# Replacements in a helical minibinder against PanM

The starting design is a 63-residue minibinder that lays two helices against PanM, the aspartate 1-decarboxylase autocleavage activator from Motilimonas. All structures and binding outcomes here are computed predictions, not measurements.

Target sequence: MRLSCFQANQIEPQLLIDLTKIYNISLVQAQDLVEDANQALFVAMFNDRHIAACKIKKSGATAQLVDFTVRDLTRRRGVGKFLLSQLEQTLAAEGIRQVELTDPNQASIAAFAAAMGYTFDQHVWTKAL

Starting design: QSSSSSSLSRRERARERFFQFLQAMRRRYKAMRRSGSASPEMLRRVKRMLEFYSDLFVEMFAP

Predicted structure:
Amino acid sequence: MRLSCFQANQIEPQLLIDLTKIYNISLVQAQDLVEDANQALFVAMFNDRHIAACKIKKSGATAQLVDFTVRDLTRRRGVGKFLLSQLEQTLAAEGIRQVELTDPNQASIAAFAAAMGYTFDQHVWTKAL
Amino acid sequence: QSSSSSSLSRRERARERFFQFLQAMRRRYKAMRRSGSASPEMLRRVKRMLEFYSDLFVEMFAP
């Protein structure tokens, strides 16, 4: 089983197809995620298919994780852990000091965030890098 | 090397050509947006056309 996680720097044909399944977005929307300096897109790839993704919004030394999504999350929980771990390492290397995980109101997200070392602060899960 | 084109299926070549068409349309749309010379209505029309062809691309080339 081969799983890789990385920051997407351009939109390739297969990535567009897979992002439509993950987020239902168009090429214009997808290109903005990878071209804007204050945004980033991280993806998980298994057998040449992108099965998970996370949008990043950067502001100063803080990164906000938006729409963290794993297709078939209940069947592939290790993918989410690996994706989050890899994006945290990359963001830390860029000088990000804090991560905020949004959409915290799902039960599976709360348990996942806590397991990954996030702390709930009012309405958002945060972690110092 | 022409052998690289013979190693691709007709479907893969069509996918690549269509995707390059989409990217050309997207680049034109962004140039129109940056220039500020196109009306808001024209920009919306071009964006809808891009969304239509992006969806068609996915429909045609997804399993």

On the binder's first helix, F19 sits among target I11, E12, P13, L16 and L27, flanked by R15 and Q23, while R26 and K30 form salt bridges with target E35. On the second, F57 and V58 together cover target P13, L16, I17 and T20, L50 meets target V28, and S54 hydrogen-bonds to the target backbone.

## 1. S54Y+V58T

Binder S54 rests against target S26 and hydrogen-bonds to the backbone of L27, while binder V58 touches target I17 and T20. The candidate scores far below the start and has no reliable binding pose. Tyrosine may be too large to sit so near the backbone, though the more polar threonine could also contribute.

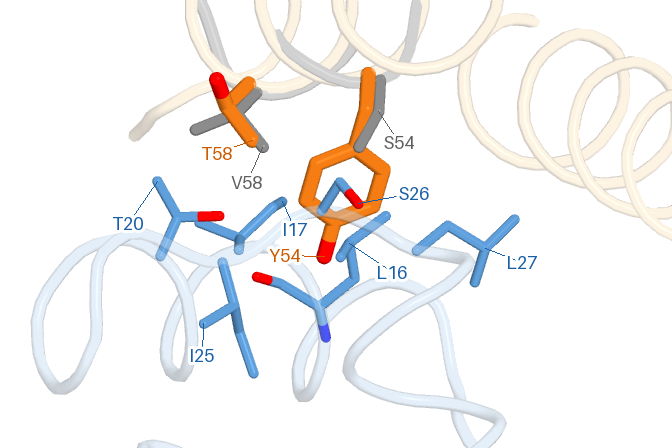
S54Y+V58T laid onto the earlier pose near target I17, T20, S26 and L27, with old side chains gray, new ones orange and target residues blue. Each close-up shows one of several predicted models, with close polar atoms joined by dashes; a bond that most other predictions lack is treated as absent in the text.

## 2. K30Y+E51D

Binder K30 pairs with target E35, and binder E51 grazes target S26. This is a poorer predicted binder than the start, and its placement is uncertain. Tyrosine cannot keep the salt bridge, but its bulk, or aspartate's weaker tendency to form a helix, could equally be responsible.

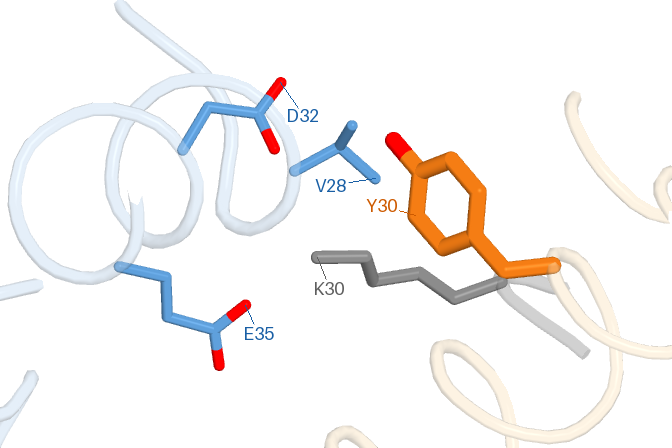
K30Y beside target V28, D32 and E35.

## 3. R15L+L22Y

On the first helix, R15 lies against target P13 and hydrogen-bonds to Q14, whereas L22 only brushes target L16 and L27. The pair scores far below the start. No dependable pose emerges, perhaps because leucine cannot make the hydrogen bond or because tyrosine crowds the interface.

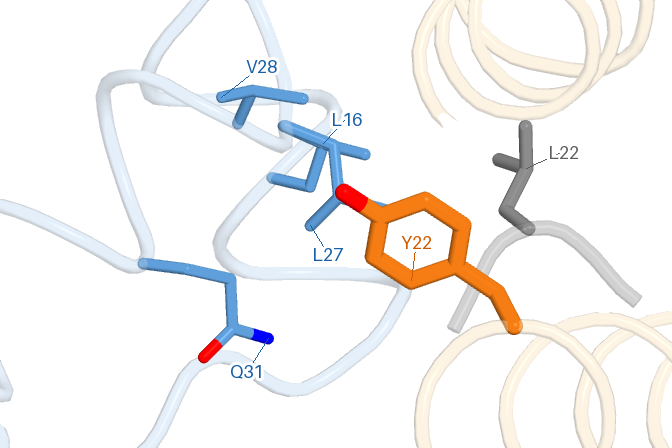
L22Y near target L16, L27, V28 and Q31.

## 4. Q23N+F57D

Binder Q23 touches target L27, and the ring of binder F57 covers target P13, L16 and I17. The result is a much poorer predicted binder than the start, with no settled position. Placing a charged aspartate on a nonpolar patch is the likelier cost, although it is not tested alone.

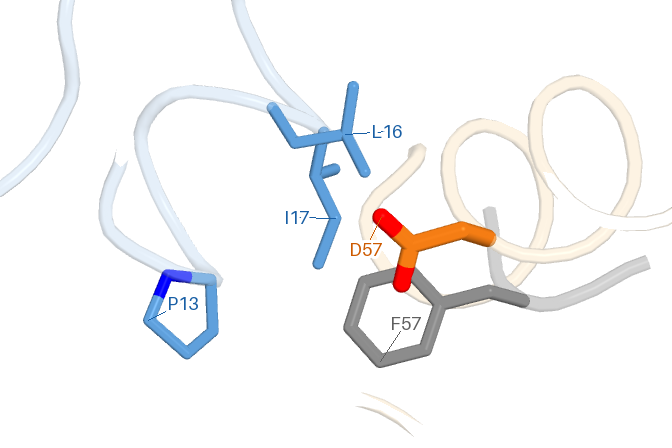
F57D laid onto the earlier pose, facing target P13, L16 and I17.

## 5. E16L+P63T

Binder E16 has only glancing contact with target P13, as does the terminal P63 with target K21 and R49. The candidate scores above the start and becomes the best design so far, so both replacements carry forward.

Neither new residue holds a steady target contact, so their own contacts do not explain the gain. Leucine may favor the first helix or subtly alter how it sits. Elsewhere in this design, binder L22 rests on target L27, binder Q23 hydrogen-bonds to target Q31, and binder R33 pairs with target D32.

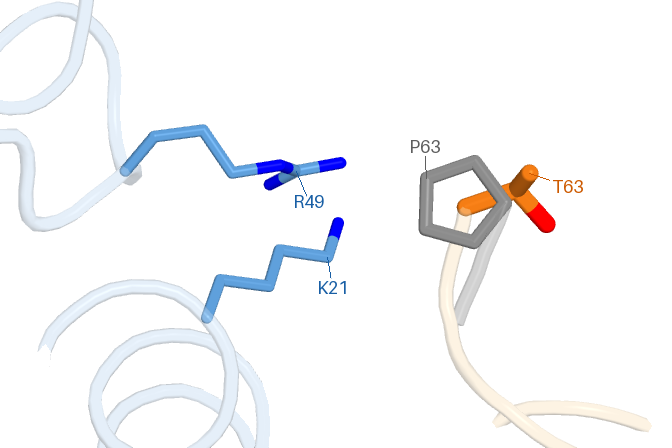
P63T near target K21 and R49.

## 6. F19Y+K30L

Binder F19 nestles among target I11, E12, P13, L16 and L27, and binder K30 pairs with target E35. Together the replacements score below the best design so far.

Y19 keeps the same neighbors and hydrogen-bonds to the backbone of target I11, while L30 makes no lasting contact. Binder L22 also loses target L27, Q23 its bond to target Q31, and R26 its contact with target V28. Accommodating the hydroxyl may shift the helix at a cost greater than the new bond repays, though K30L may share the blame.

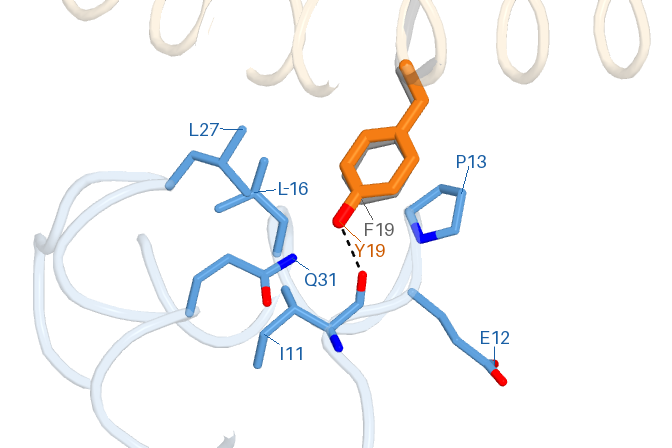
F19Y among target I11, E12, P13, L16 and L27.

## 7. K30E+R33K

Binder K30 and R33 form salt bridges with target E35 and D32, respectively. The candidate scores about level with the best design so far and is not carried forward.

E30 now lies near the like-charged target D32, and K33 has no steady partner. Binder F19 and L22 lose target L27, and R26 loses target V28. These contacts do not explain the unchanged outcome, which suggests that the original salt bridges are dispensable.

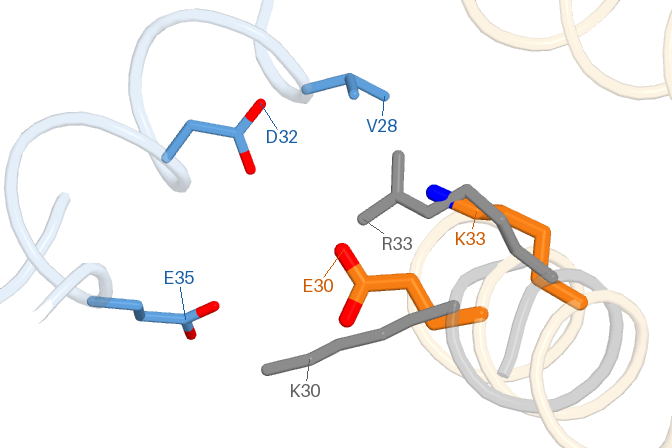
K30E+R33K opposite target V28, D32 and E35.

## 8. L22M+L50W

Binder L22 and L50 lie against target L27 and V28, respectively. Replacing them gives a much poorer predicted binder than the best design so far. The complex cannot be modelled with confidence; tryptophan may be too bulky beside V28, and the effect of the flexible methionine cannot be separated.

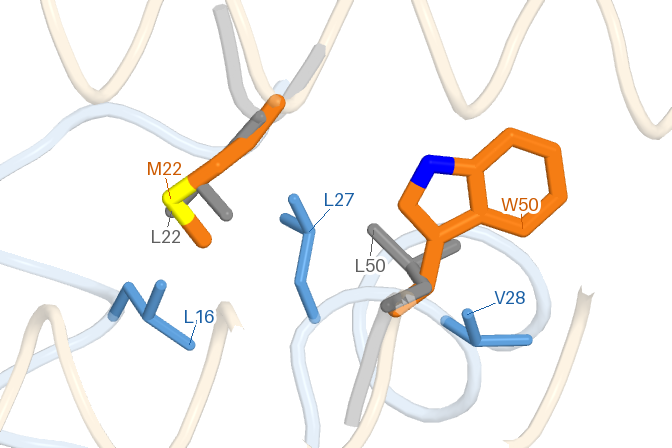
L22M+L50W near target L16, L27 and V28.

## 9. S2R+R15F

Binder S2, in the opening loop, has no regular target partner, while R15 engages target P13 and Q14. The candidate scores far below the best design so far and lacks a trustworthy pose. R15F is the more plausible cause, since phenylalanine offers neither arginine's flexible reach nor its hydrogen-bond donors.

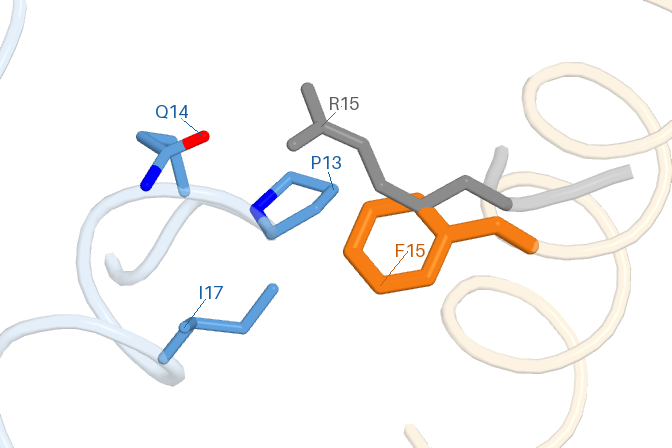
R15F beside target P13, Q14 and I17.

## 10. L50W+F57M

On the second helix, L50 meets target V28, and F57 meets target P13, L16 and I17. This combination is a far poorer predicted binder than the best design so far. Its pose is unresolved. Tryptophan again may crowd its site, while methionine lacks the broad, flat face of the ring it replaces.

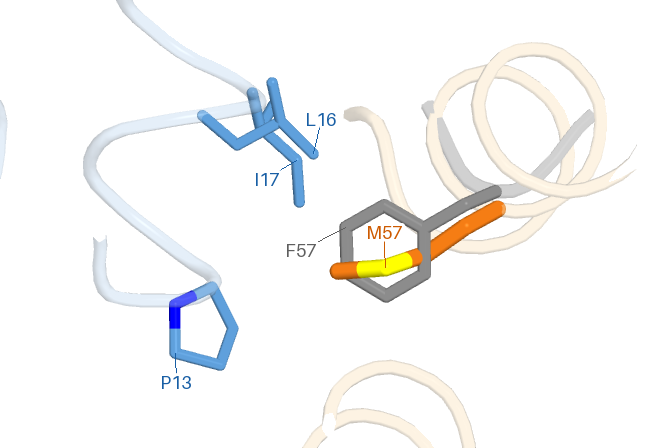
F57M against target P13, L16 and I17.

## 11. L22I+F57L

Binder L22, on target L27, and binder F57, on target P13, L16 and I17, both receive other nonpolar side chains. The candidate scores far below the best design so far, with no reliable placement. Hydrophobicity alone appears insufficient: isoleucine branches closer to the backbone than leucine, and leucine covers less surface than phenylalanine.

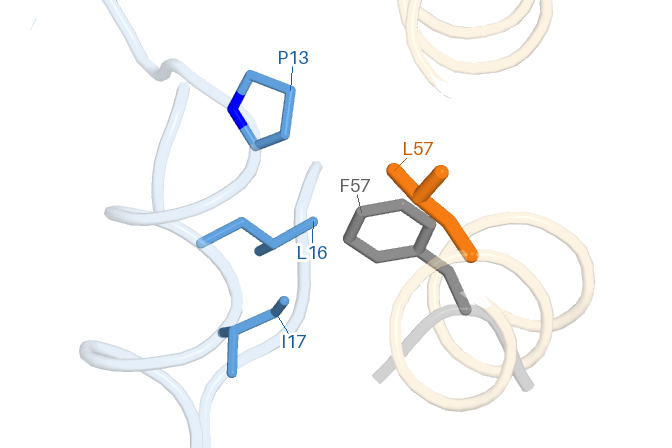
F57L facing target P13, L16 and I17.

## 12. E41A+F57L

Binder F57, over target P13, L16 and I17, now changes alongside E41, which has no steady target contact. Once more the predicted binder is much poorer than the best design so far, and no clear pose forms. The recurrence with a different companion points toward loss of the ring, although E41A could affect the binder's own fold.

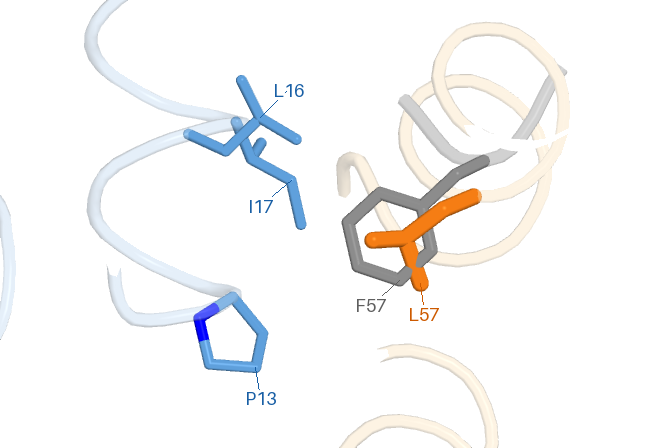
F57L at the patch formed by target P13, L16 and I17.

## 13. R33H+F61I

Binder R33 pairs with target D32, and binder F61 skims target I17. The pair scores far below the best design so far and cannot be placed confidently. The old contacts explain little, since candidate 7 loses the same salt bridge without penalty. F61 may support the binder's packing, or histidine may suit the helix poorly.

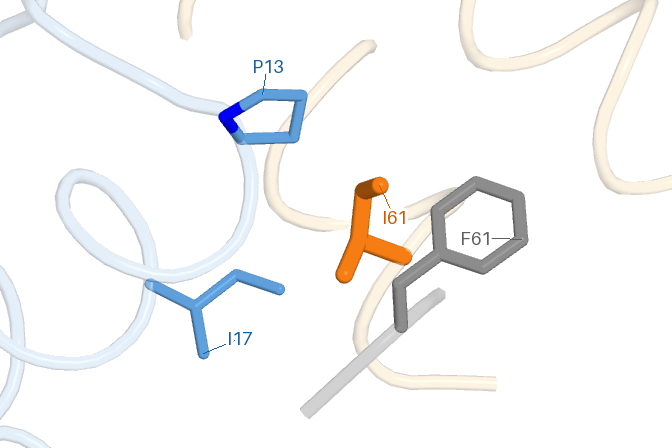
F61I near target P13 and I17.

## 14. R15L+F57I

Binder R15 and F57 share target P13; the first also bonds to target Q14, and the second covers target L16 and I17. Against the best design so far, this is a much poorer predicted binder. Its position is uncertain, plausibly because shortening both side chains leaves P13 poorly covered and Q14 without its partner.

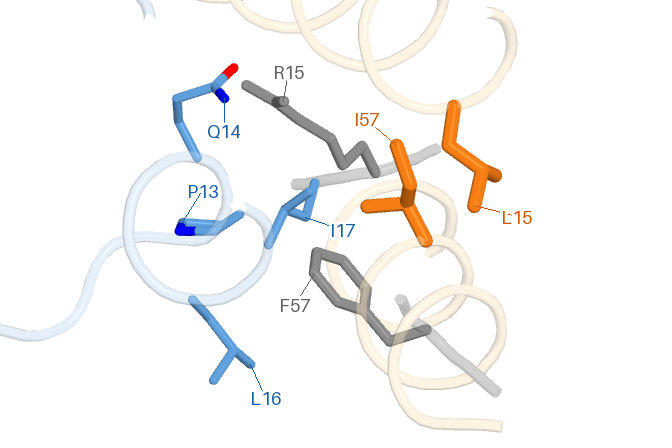
R15L+F57I around target P13, Q14, L16 and I17.

## 15. R15V+F57L

The same binder positions, spanning target P13, Q14, L16 and I17, take valine and leucine. The candidate scores far below the best design so far, again without a dependable pose. Loss of the hydrogen bond, the ring or both would fit, and valine is also a weaker helix former than arginine.

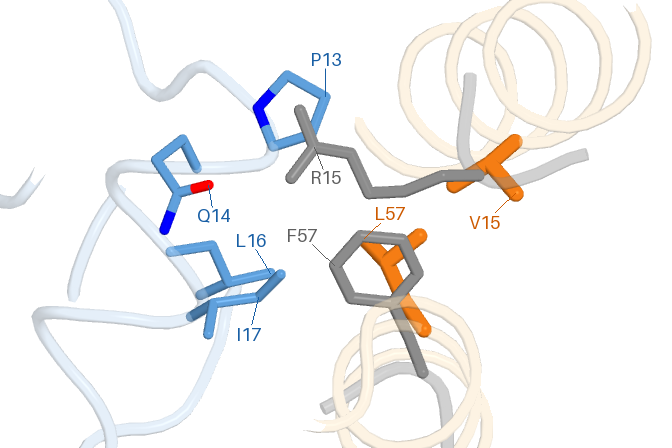
R15V+F57L beside target P13, Q14, L16 and I17.

## 16. Q20R+A62G

Binder Q20 makes no lasting target contact, and A62, in the closing loop, lightly touches target I17 and K21. The result scores far below the best design so far and has no convincing pose. Contacts do not account for this; glycine might loosen the end of the second helix, or the added charge might disturb the first.

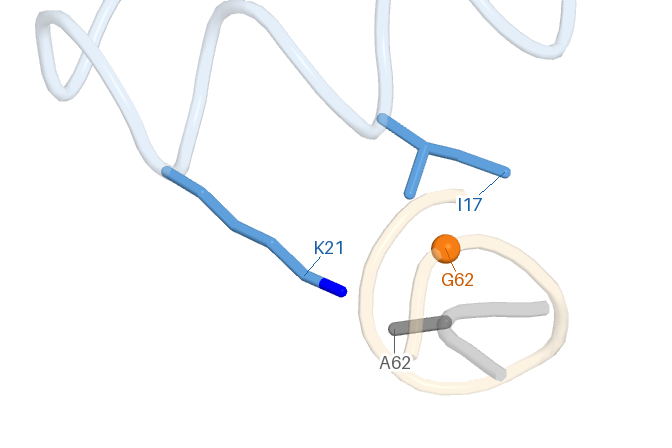
A62G laid onto the earlier pose near target I17 and K21.

## 17. L50V+T63D

Binder L50 rests on target V28, while T63 has no steady partner. This is a better predicted binder than the best design so far, and both replacements carry forward.

V50 still touches target V28, and D63 holds no regular contact, so the contacts leave the gain unexplained. A smaller side chain may let the helix settle closer, consistent with the poorer tryptophan candidates. Aspartate could also help by offsetting some of the binder's positive charge.

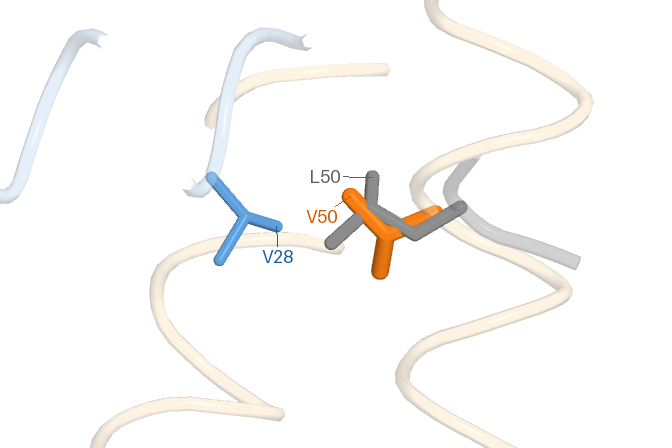
L50V against target V28.

## 18. R26K+A62T

Binder R26 stretches across target L27, V28 and Q31 and forms a salt bridge with E35, while binder A62 grazes target I17. The candidate scores far below the best design so far, and its pose is unreliable. Lysine keeps the charge but lacks arginine's broad guanidinium group, which may matter here. Position 62 could also be sensitive, since both of its replacements accompany large losses.

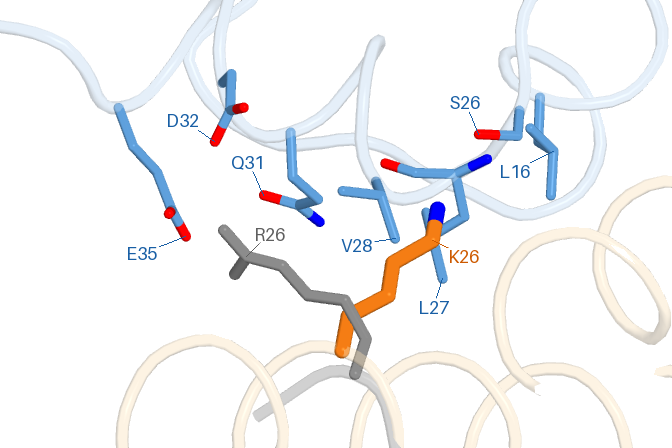
R26K laid onto the earlier pose near target L27, V28, Q31 and E35.

## The final design and what PanM favors

The overall best is candidate 17, which carries E16L+L50V+P63D relative to the start and is a far better predicted binder.

Final design: QSSSSSSLSRRERARLRFFQFLQAMRRRYKAMRRSGSASPEMLRRVKRMVEFYSDLFVEMFAD

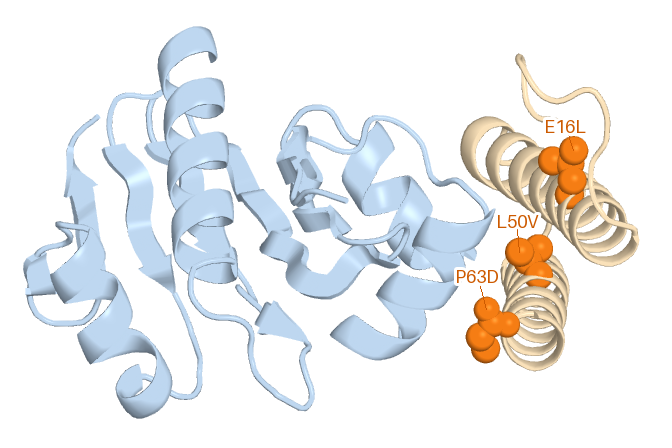
The final complex, with the target pale blue, the binder pale orange and side chains that differ from the start as orange spheres.

The predictions favor phenylalanines at binder positions 19 and 57, covering the nonpolar surface around target P13, L16, I17 and L27. Beside them, they favor arginine at 15 to reach target Q14, arginine at 26 to reach target E35, and a small hydrogen-bonding residue at 54 against the backbone of target L27. Binder L22, Y29, V58 and a compact V50 complete the packing on target L27, V28 and T20, and binder Q23 bonds to target Q31. The salt bridges from binder K30 and R33 appear more negotiable.

The predictions disfavor extra bulk at binder positions 50 and 54, nonpolar residues at 15, and loss of the ring at 57. They also counsel care at 61 and 62, despite the light contact there. Because every candidate combines two replacements, each preference at a single position remains an inference.